Mutating a helical minibinder against the antirestriction protein ArdA

The site on the Streptococcus antirestriction protein ArdA posed a mixed chemical problem: nonpolar side chains, which are costly to leave in water, lay beside charged ones, which are costly to bury without a partner. The starting binder presented three helices to this surface. All structures and binding effects described here were computed from models rather than measured.

Target sequence: MVNFSDEPRRDSVTFFEQILARHDKIFTYQELDNFVYELLLEDGTKYLVWLTNKYTVSINDVVEKIAEGLDALVTISGWNDYTYEAKEYALQQHFGLFKIREFMGALNYPDPSQYYMEIDEEDGKRLYGEHGYKFD

Starting binder sequence: MRRRRRRRRERRRALARELAEYLQSEEDYRAIFQIMMRLLRRGEDNLSPREAELLDFLFDIIFAIFEIRNQ

Structure prediction before any mutation:
């Protein structure tokens, strides 16, 4: 069967798992079905993450994964991105929407869902060369 | 500023693809991965702007390596 463009390639999955295994805030992880990972974080919480290779993550993708009961979505390739609207909605819903580098940084904060590095300039303000964390 | 940042990103990625042609061994991959992880573990708030750009570049190289492997 031909792999769909949204499915992570084997080398990307291996790369992601190598990072998970070595992140200071992740005690352990388990792959469930369909590229969903259950992380046991250092503070004892469980964090459900969906890994995708989708080139541009939209708000509909976020809505779908929230409805599935997940905590976060990571688009893995260095060239993948998400729309401004998707990120704004994810922030409002306390759902984590990340590129891989954002994901790694986000786990260092109390609510990872509020972490961001860049917002699409086409749709809004962009933090030039910096990252942000929204506090409640 | 949009065009300047987009052009900078595009140039970095083009360079990463060019370098990845020469960095195909497992030893090369492991070395790049280890440097990347050292920077990630230091924490985003503890990186200089230069180190943050290096981290972006290392990610671009790793994914360029994957692209070449899958050709």
């Amino acid at each position: 069967m031909v792999n769909f463009s949204d499915e992570p390639r084997r080398d990307s999955v291996t790369f992601f798992e190598q990072i998970l295994a070595r992140h200071d805030k992740i005690f352990t992880y388990q792959e469930l079905d369909n590229f969903v990972y259950e992380l046991l974080l250092e503070d004892g919480t469980k964090y459900l993450v969906w890994l995708t290779n989708k080139y541009t993550v939209s708000i509909n993708d976020v809505v779908e994964k929230i409805a599935e009961g997940l905590d976060a979505l990571v688009t893995i390739s260095g060239w993948n991105d998400y729309t401004y609207e998707a990120k704004e909605y994810a922030l409002q819903q306390h759902f984590g929407l990340f590129k891989i580098r954002e994901f790694m940084g986000a786990l260092n904060y109390p609510d990872p869902s509020q972490y961001y590095m860049e917002i699409d300039e086409e749709d809004g303000k962009r933090l030039y060369g910096e990252h942000g964390y929204k506090f409640d | 500023m949009r065009r300047r940042r987009r052009r900078r990103r595009e140039r970095r990625r083009a360079l990463a693809r060019e370098l990845a042609e020469y960095l195909q061994s497992e030893e090369d991959y492991r070395a790049i991965f280890q440097i990347m992880m050292r920077l990630l573990r230091r924490g985003e708030d503890n990186l200089s702007p230069r180190e943050a750009e290096l981290l972006d570049f290392l990610f671009d190289i790793i994914f360029a390596i994957f692209e070449i492997r899958n050709q």

Round 1 introduced E10R, L40V and E44D into the binder. Glu10 had no lasting partner, Leu40 lay against target Met104, and the loop residue Glu44 paired with target Arg101 beside Met117 and His131. After these mutations, the predicted affinity was higher, and the variant became the working design. Arg10 remained free, Val40 retained Met104, and Asp44 kept the salt bridge while adding a hydrogen bond to target Tyr115. The shorter side chains may have fitted more closely, although no single mutation could be credited.

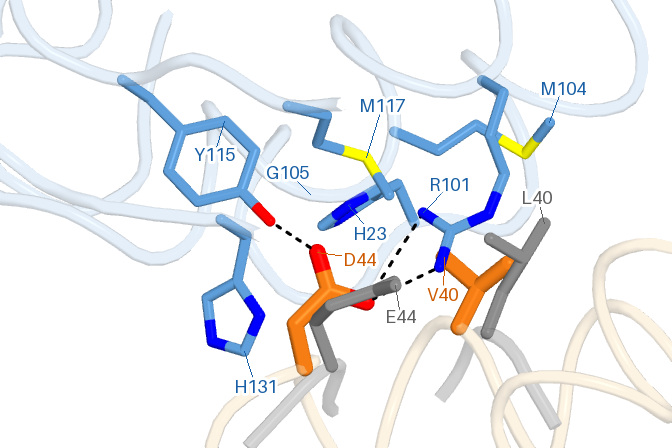
E44D and L40V near target Arg101, Met104 and Tyr115, with old side chains gray, new ones orange and target residues blue. Throughout, dashed lines are the polar contacts of just the one model drawn; the description keeps to bonds found in a majority of the models.

Round 2 combined R3F, L55F and E67D. Arg3 had no regular partner, while in helix 3 Leu55 rested on target Arg101 and Glu67 hydrogen-bonded to target Trp79. For this variant, binding probably deteriorated sharply. Phe3 stayed unengaged, Phe55 contacted target Arg101 and Met104, and Asp67 paired with target Arg9. The binder moved and its Asp44 lost the salt bridge, possibly because the new ring crowded Arg101.

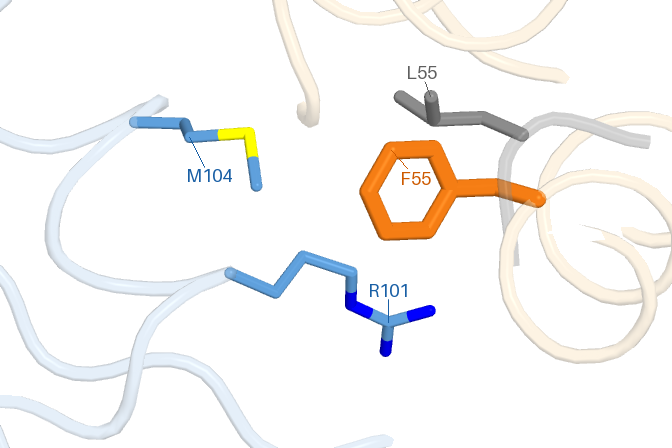
L55F beside target Arg101 and Met104.

Round 3 tested G43A at a loop glycine that grazed target Asn108. Introduced into the working design, it produced a large predicted loss in binding. Ala43 still only brushed Asn108, but the binder repositioned and its Asp44 separated from target Arg101. Glycine permits backbone angles unfavorable to alanine, and the loop may have needed them to present Asp44.

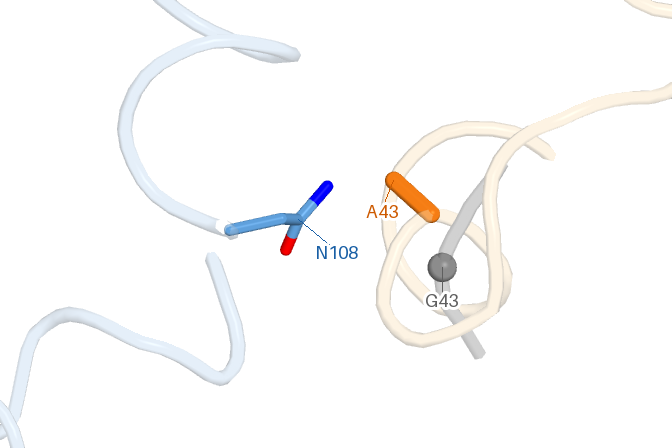
G43A beside target Asn108.

Round 4 comprised R9E, Q34D and F66L. Binder Arg9 and Gln34 had no persistent contacts, and Phe66 covered target Asp11 and Phe15. The set was predicted to weaken binding. Glu9 stayed free, Asp34 formed a salt bridge with target Arg22, and Leu66 retained only Phe15. The binder's loop lost its links to target Arg101 and His131, which perhaps outweighed the new ion pair.

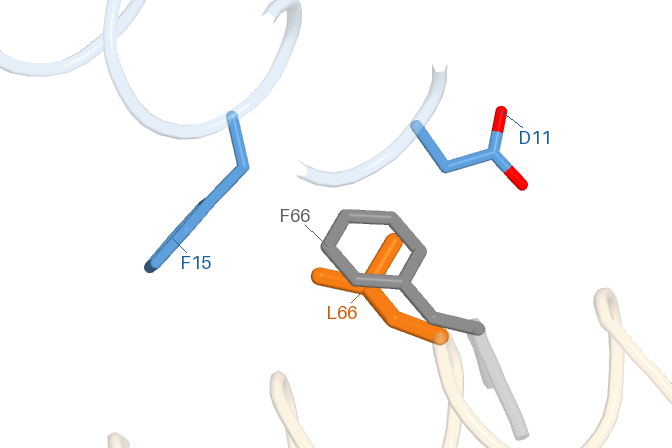
F66L beside target Asp11 and Phe15.

Round 5 made F66I alone, at the same helix 3 position over target Asp11 and Phe15. This likely made the binder neither tighter nor looser, and Phe66 was retained. Ile66 preserved both contacts, suggesting that an aromatic ring was not essential there.

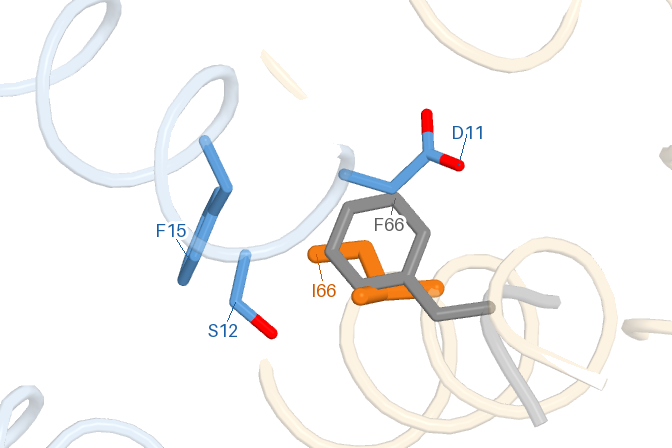
F66I beside target Asp11, Ser12 and Phe15.

Round 6 introduced F59T in helix 3, where Phe59 lay against target Phe15, Gly78, Ile100 and Met104. The result was likely better binding, and the mutation joined the working design. Thr59 merely skimmed Met104, but binder Met36 reached target Ile19 and the Val40 backbone hydrogen-bonded to target Asn108. Removing the bulky ring may have let helix 2 settle against the target, despite the direct contacts given up.

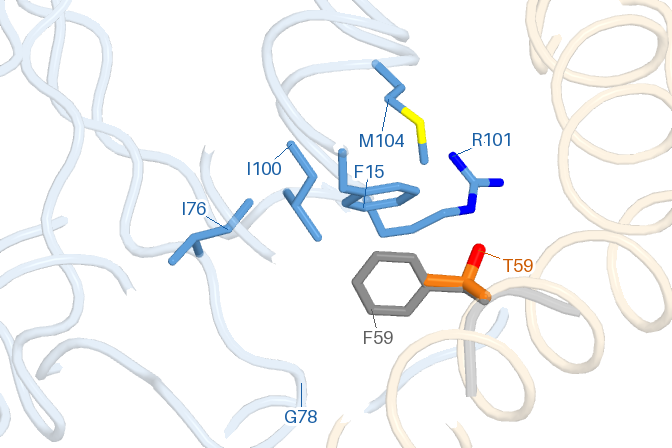
F59T among target Phe15, Gly78, Ile100 and Met104.

Round 7 paired M36V and V40Y in helix 2. Met36 spanned target Phe15, Ile19 and Met104, while Val40 touched Met104 and bonded to Asn108 through its backbone. After these mutations, the computed affinity was much lower. Val36 had no lasting contact, Tyr40 kept Met104 without the backbone bond, and the binder shifted. Valine may have been too short at one position, tyrosine too large at the other, or both.

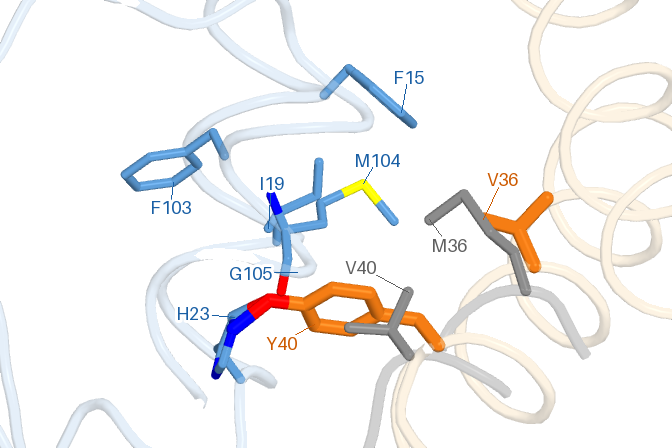
V40Y and M36V near target Phe15, Ile19, His23 and Met104.

Round 8 combined V40Q and D56E. Val40 engaged target Met104 and Asn108, and Asp56 in helix 3 formed a salt bridge with target Arg101. For this variant, binding probably worsened substantially. Gln40 hydrogen-bonded to the Met104 backbone, and Glu56 kept the salt bridge and reached target Tyr128. However, binder Met36 and Met37 both lost target Ile19, so either longer side chain may have disturbed the nonpolar packing of helix 2.

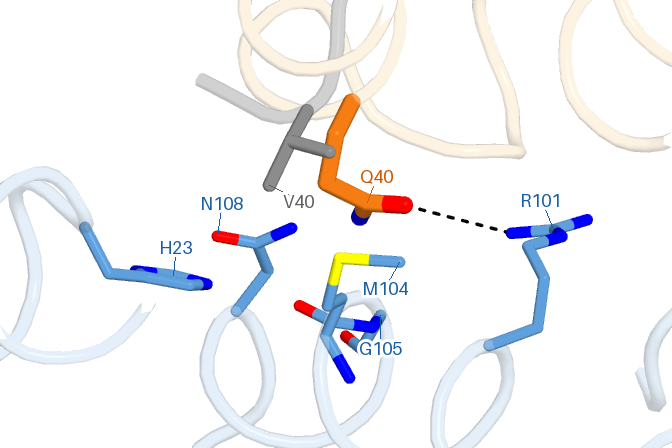
V40Q near target His23, Met104 and Asn108.

Round 9 tested M36E, replacing the methionine that bridged target Phe15, Ile19 and Met104. In the working design, it produced a large predicted drop in binding. Glu36 retained only Met104. Lost nonpolar contact and the cost of stripping water from a carboxylate were the likely reasons.

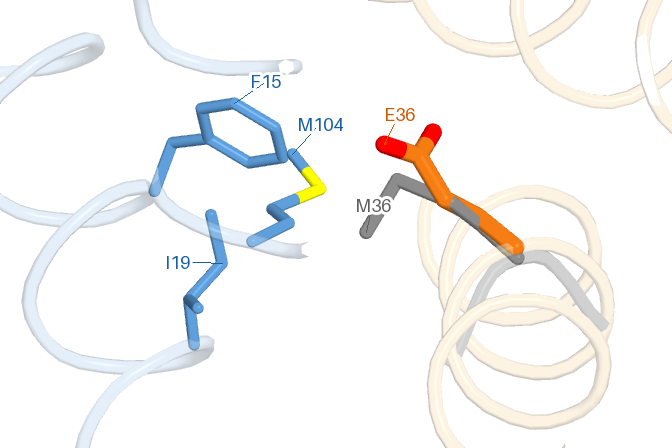
M36E among target Phe15, Ile19 and Met104.

Round 10 made L55I, where the leucine rested against target Arg101. The mutation left modelled binding essentially unchanged and was not adopted. Ile55 kept that contact, although the binder moved and lost interactions with target Ile19, Asn108 and His131. A similarly sized aliphatic residue apparently sufficed, but the contacts did not explain why those losses cost so little.

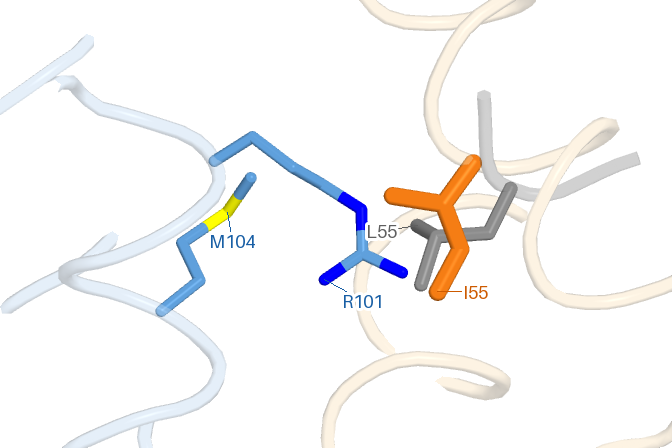
L55I beside target Arg101 and Met104.

Round 11 paired R9H and F66M. Binder Arg9 in helix 1 lightly touched target Arg126 and Leu127, and Phe66 covered target Asp11 and Phe15. The pair likely made the binder looser than the working design. His9 met target Lys125 and Met66 kept both partners, while binder Met36 lost target Ile19. Flexible methionine may have supported the interface less well than phenylalanine or isoleucine, but its effect was not isolated.

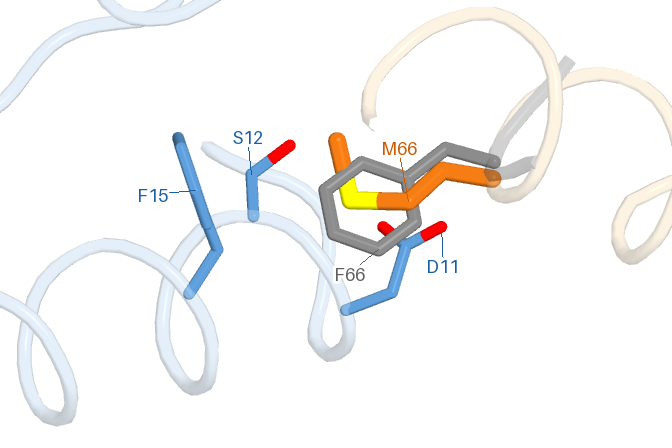
F66M beside target Asp11, Ser12 and Phe15.

Round 12 introduced R5F and V40L. Arg5 in helix 1 formed salt bridges with target Glu118 and Glu130, and Val40 engaged target Met104 and Asn108. The prediction was much worse binding. The binder shifted, placing Phe5 against target Ile119, Glu121 and Gly124, while Leu40 kept only Met104. Binder Arg41 also lost its salt bridge to target Asp24. Removing a positive charge from an acidic neighborhood and enlarging position 40 were both plausible causes.

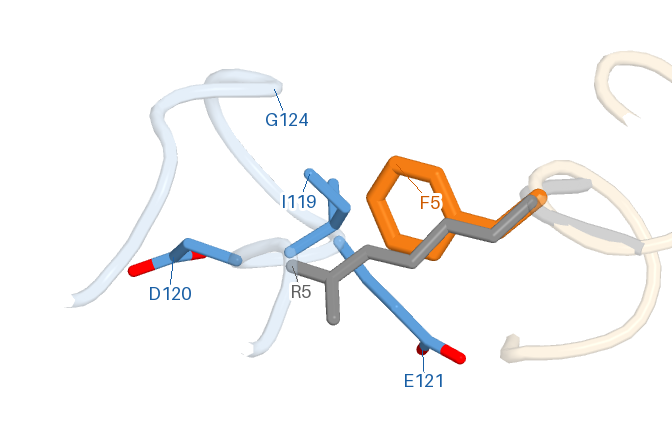
R5F near target Ile119, Glu121 and Gly124, with the old binder laid onto the new pose.

Round 13 tested D45K at a loop aspartate that hydrogen-bonded to target Tyr109. After this charge reversal, the predicted affinity was about the same, and Asp45 was kept. Lys45 only brushed target Tyr109 and Glu130. The original hydrogen bond probably contributed little, as is common where water can replace a partner.

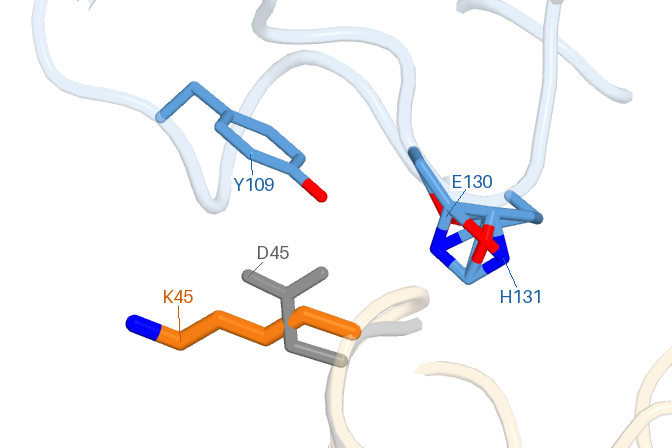
D45K near target Tyr109, Glu130 and His131.

Round 14 comprised R2K, R9E and F33H. Binder Arg2 paired with target Asp120, binder Arg9 grazed target Arg126 and Leu127, and Phe33 in helix 2 lay across target Phe15, Gln18, Ile19 and Arg22. For this variant, binding probably declined steeply. Lys2 traded the salt bridge for a backbone hydrogen bond with target Glu121, and Glu9 was unengaged. His33 kept the same neighbors and hydrogen-bonded to Arg22, but its polar ring may have suited Phe15 and Ile19 poorly.

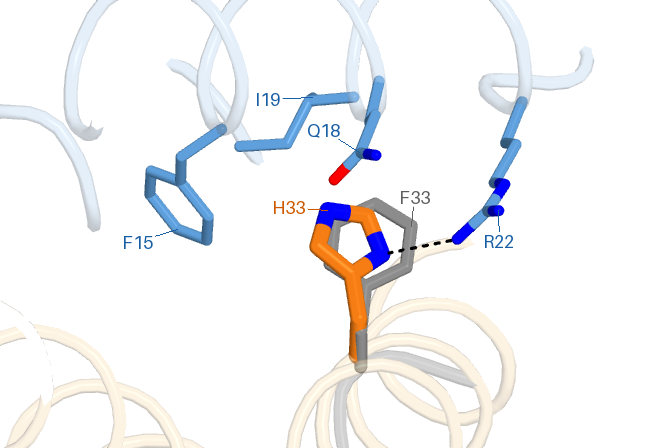
F33H among target Phe15, Gln18, Ile19 and Arg22.

Round 15 made R9E alone, at the arginine bordering target Arg126 and Leu127. Introduced into the working design, it produced no net change in predicted binding and was set aside. Glu9 found no stable partner, consistent with a peripheral position. This suggested that the loss in round 14 arose from R2K, F33H or both.

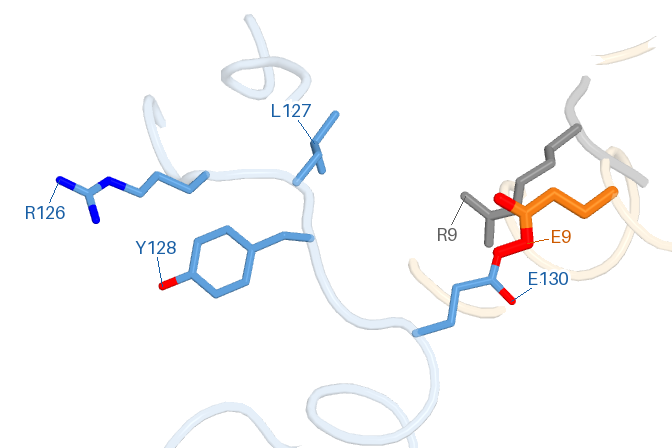
R9E near target Arg126, Leu127 and Glu130.

Round 16 combined D44G, F63N and E67D. Asp44 bonded to target Arg101 and Tyr115, and Glu67 to target Trp79. Phe63 in helix 3 nestled among target Phe15, Ile76, Ser77, Gly78 and Ile100. The set was predicted to weaken binding greatly. Gly44 and Asn63 made only glancing contacts, and Asp67 turned to target Arg9. The lost polar anchor and the missing aromatic ring could each have contributed.

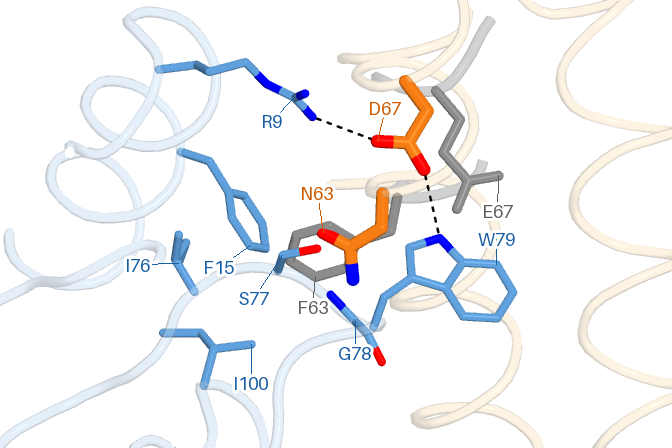
F63N and E67D near target Arg9, Phe15, Ile76, Trp79 and Ile100.

Round 17 paired R13K and T59V. Arg13 in helix 1 rested on target Trp79, and Thr59 skimmed target Met104. Together they likely made the binder tighter, and both entered the working design. Lys13 kept Trp79 and hydrogen-bonded to the backbone of target Gly78, while Val59 lightly touched target Ile100 and Met104. Valine is nearly threonine's size but lacks the hydroxyl, which may have suited these nonpolar neighbors, although the lysine could equally have supplied the gain.

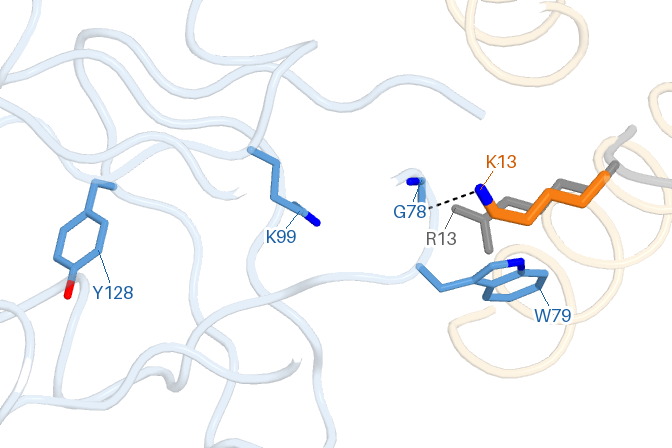
R13K near target Gly78 and Trp79.

Round 18 tested R9K, where the binder's arginine now just reached target Asp120. The outcome was likely no change in binding, and Arg9 stayed. Lys9 lay near the like charge of target Lys99, but water probably screened any repulsion at this edge of the interface.

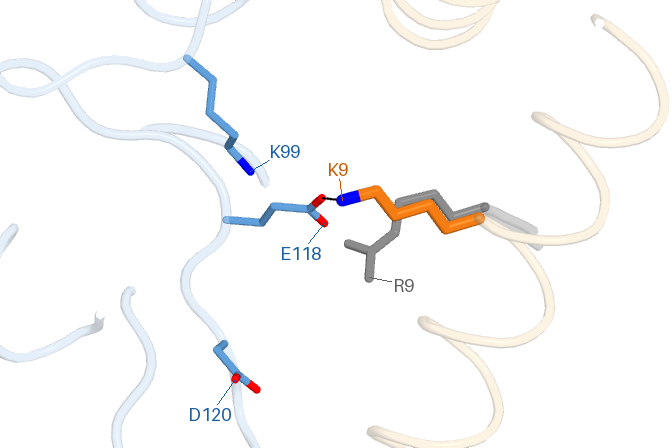
R9K near target Lys99, Glu118 and Asp120.

Round 19 introduced F33N and D45L. Phe33 covered target Phe15, Gln18, Ile19 and Arg22, and Asp45 hydrogen-bonded to target Tyr109. After these mutations, the predicted affinity was far lower. Asn33 made only a hydrogen bond to Gln18, Leu45 leaned on Tyr109, and the binder shifted, its Met36 losing target Ile19 and Met104. Since position 45 had tolerated lysine, removal of the phenyl ring was the more likely cause.

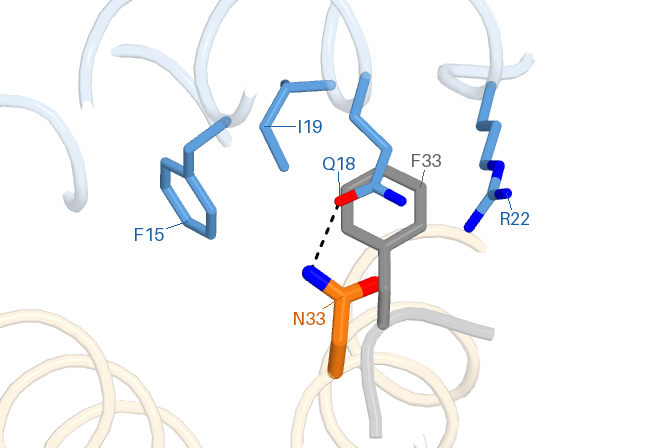
F33N among target Phe15, Gln18, Ile19 and Arg22.

The best design overall was that of round 17, carrying E10R, R13K, L40V, E44D and F59V. Its interface was modelled with confidence, and it was predicted to bind far better than the starting design.

Final binder sequence: MRRRRRRRRRRRKALARELAEYLQSEEDYRAIFQIMMRLVRRGDDNLSPREAELLDFLVDIIFAIFEIRNQ

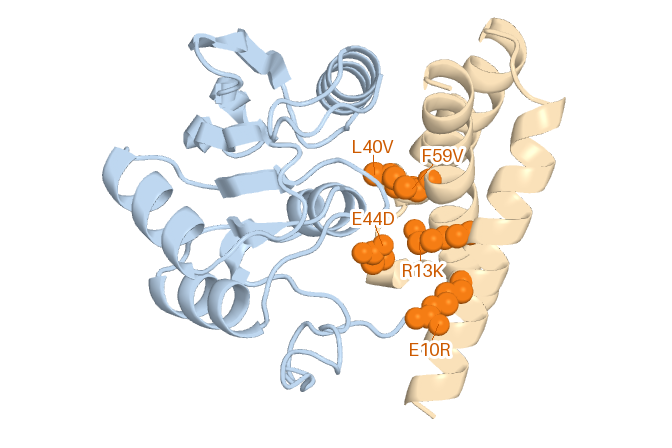
The final complex, with the target pale blue, the binder pale orange and side chains that differ from the start shown as orange spheres.

Taken together, the predictions favored covering target Phe15, Ile19, Ile100 and Met104 with nonpolar side chains of suitable size: phenylalanine at binder positions 33 and 63, long methionine at 36, compact valine at 40, leucine or isoleucine at 55, and phenylalanine or isoleucine at 66. Position 59 did better with a small residue than with phenylalanine. Around this core, the favored design held target Arg101 with Asp44 and Asp56, target Asp24 with Arg41, target Glu118 with Arg5, and target Gly78 and Trp79 with Lys13. Binder positions 9 and 45 tolerated charge reversal.

The clearest changes to avoid, each tested alone, were a carboxylate at position 36 and alanine in place of the loop's Gly43. The predictions also disfavored polar residues at 33 and 63, larger residues at 40 and removal of the Asp44 side chain, although these were tested only alongside other mutations.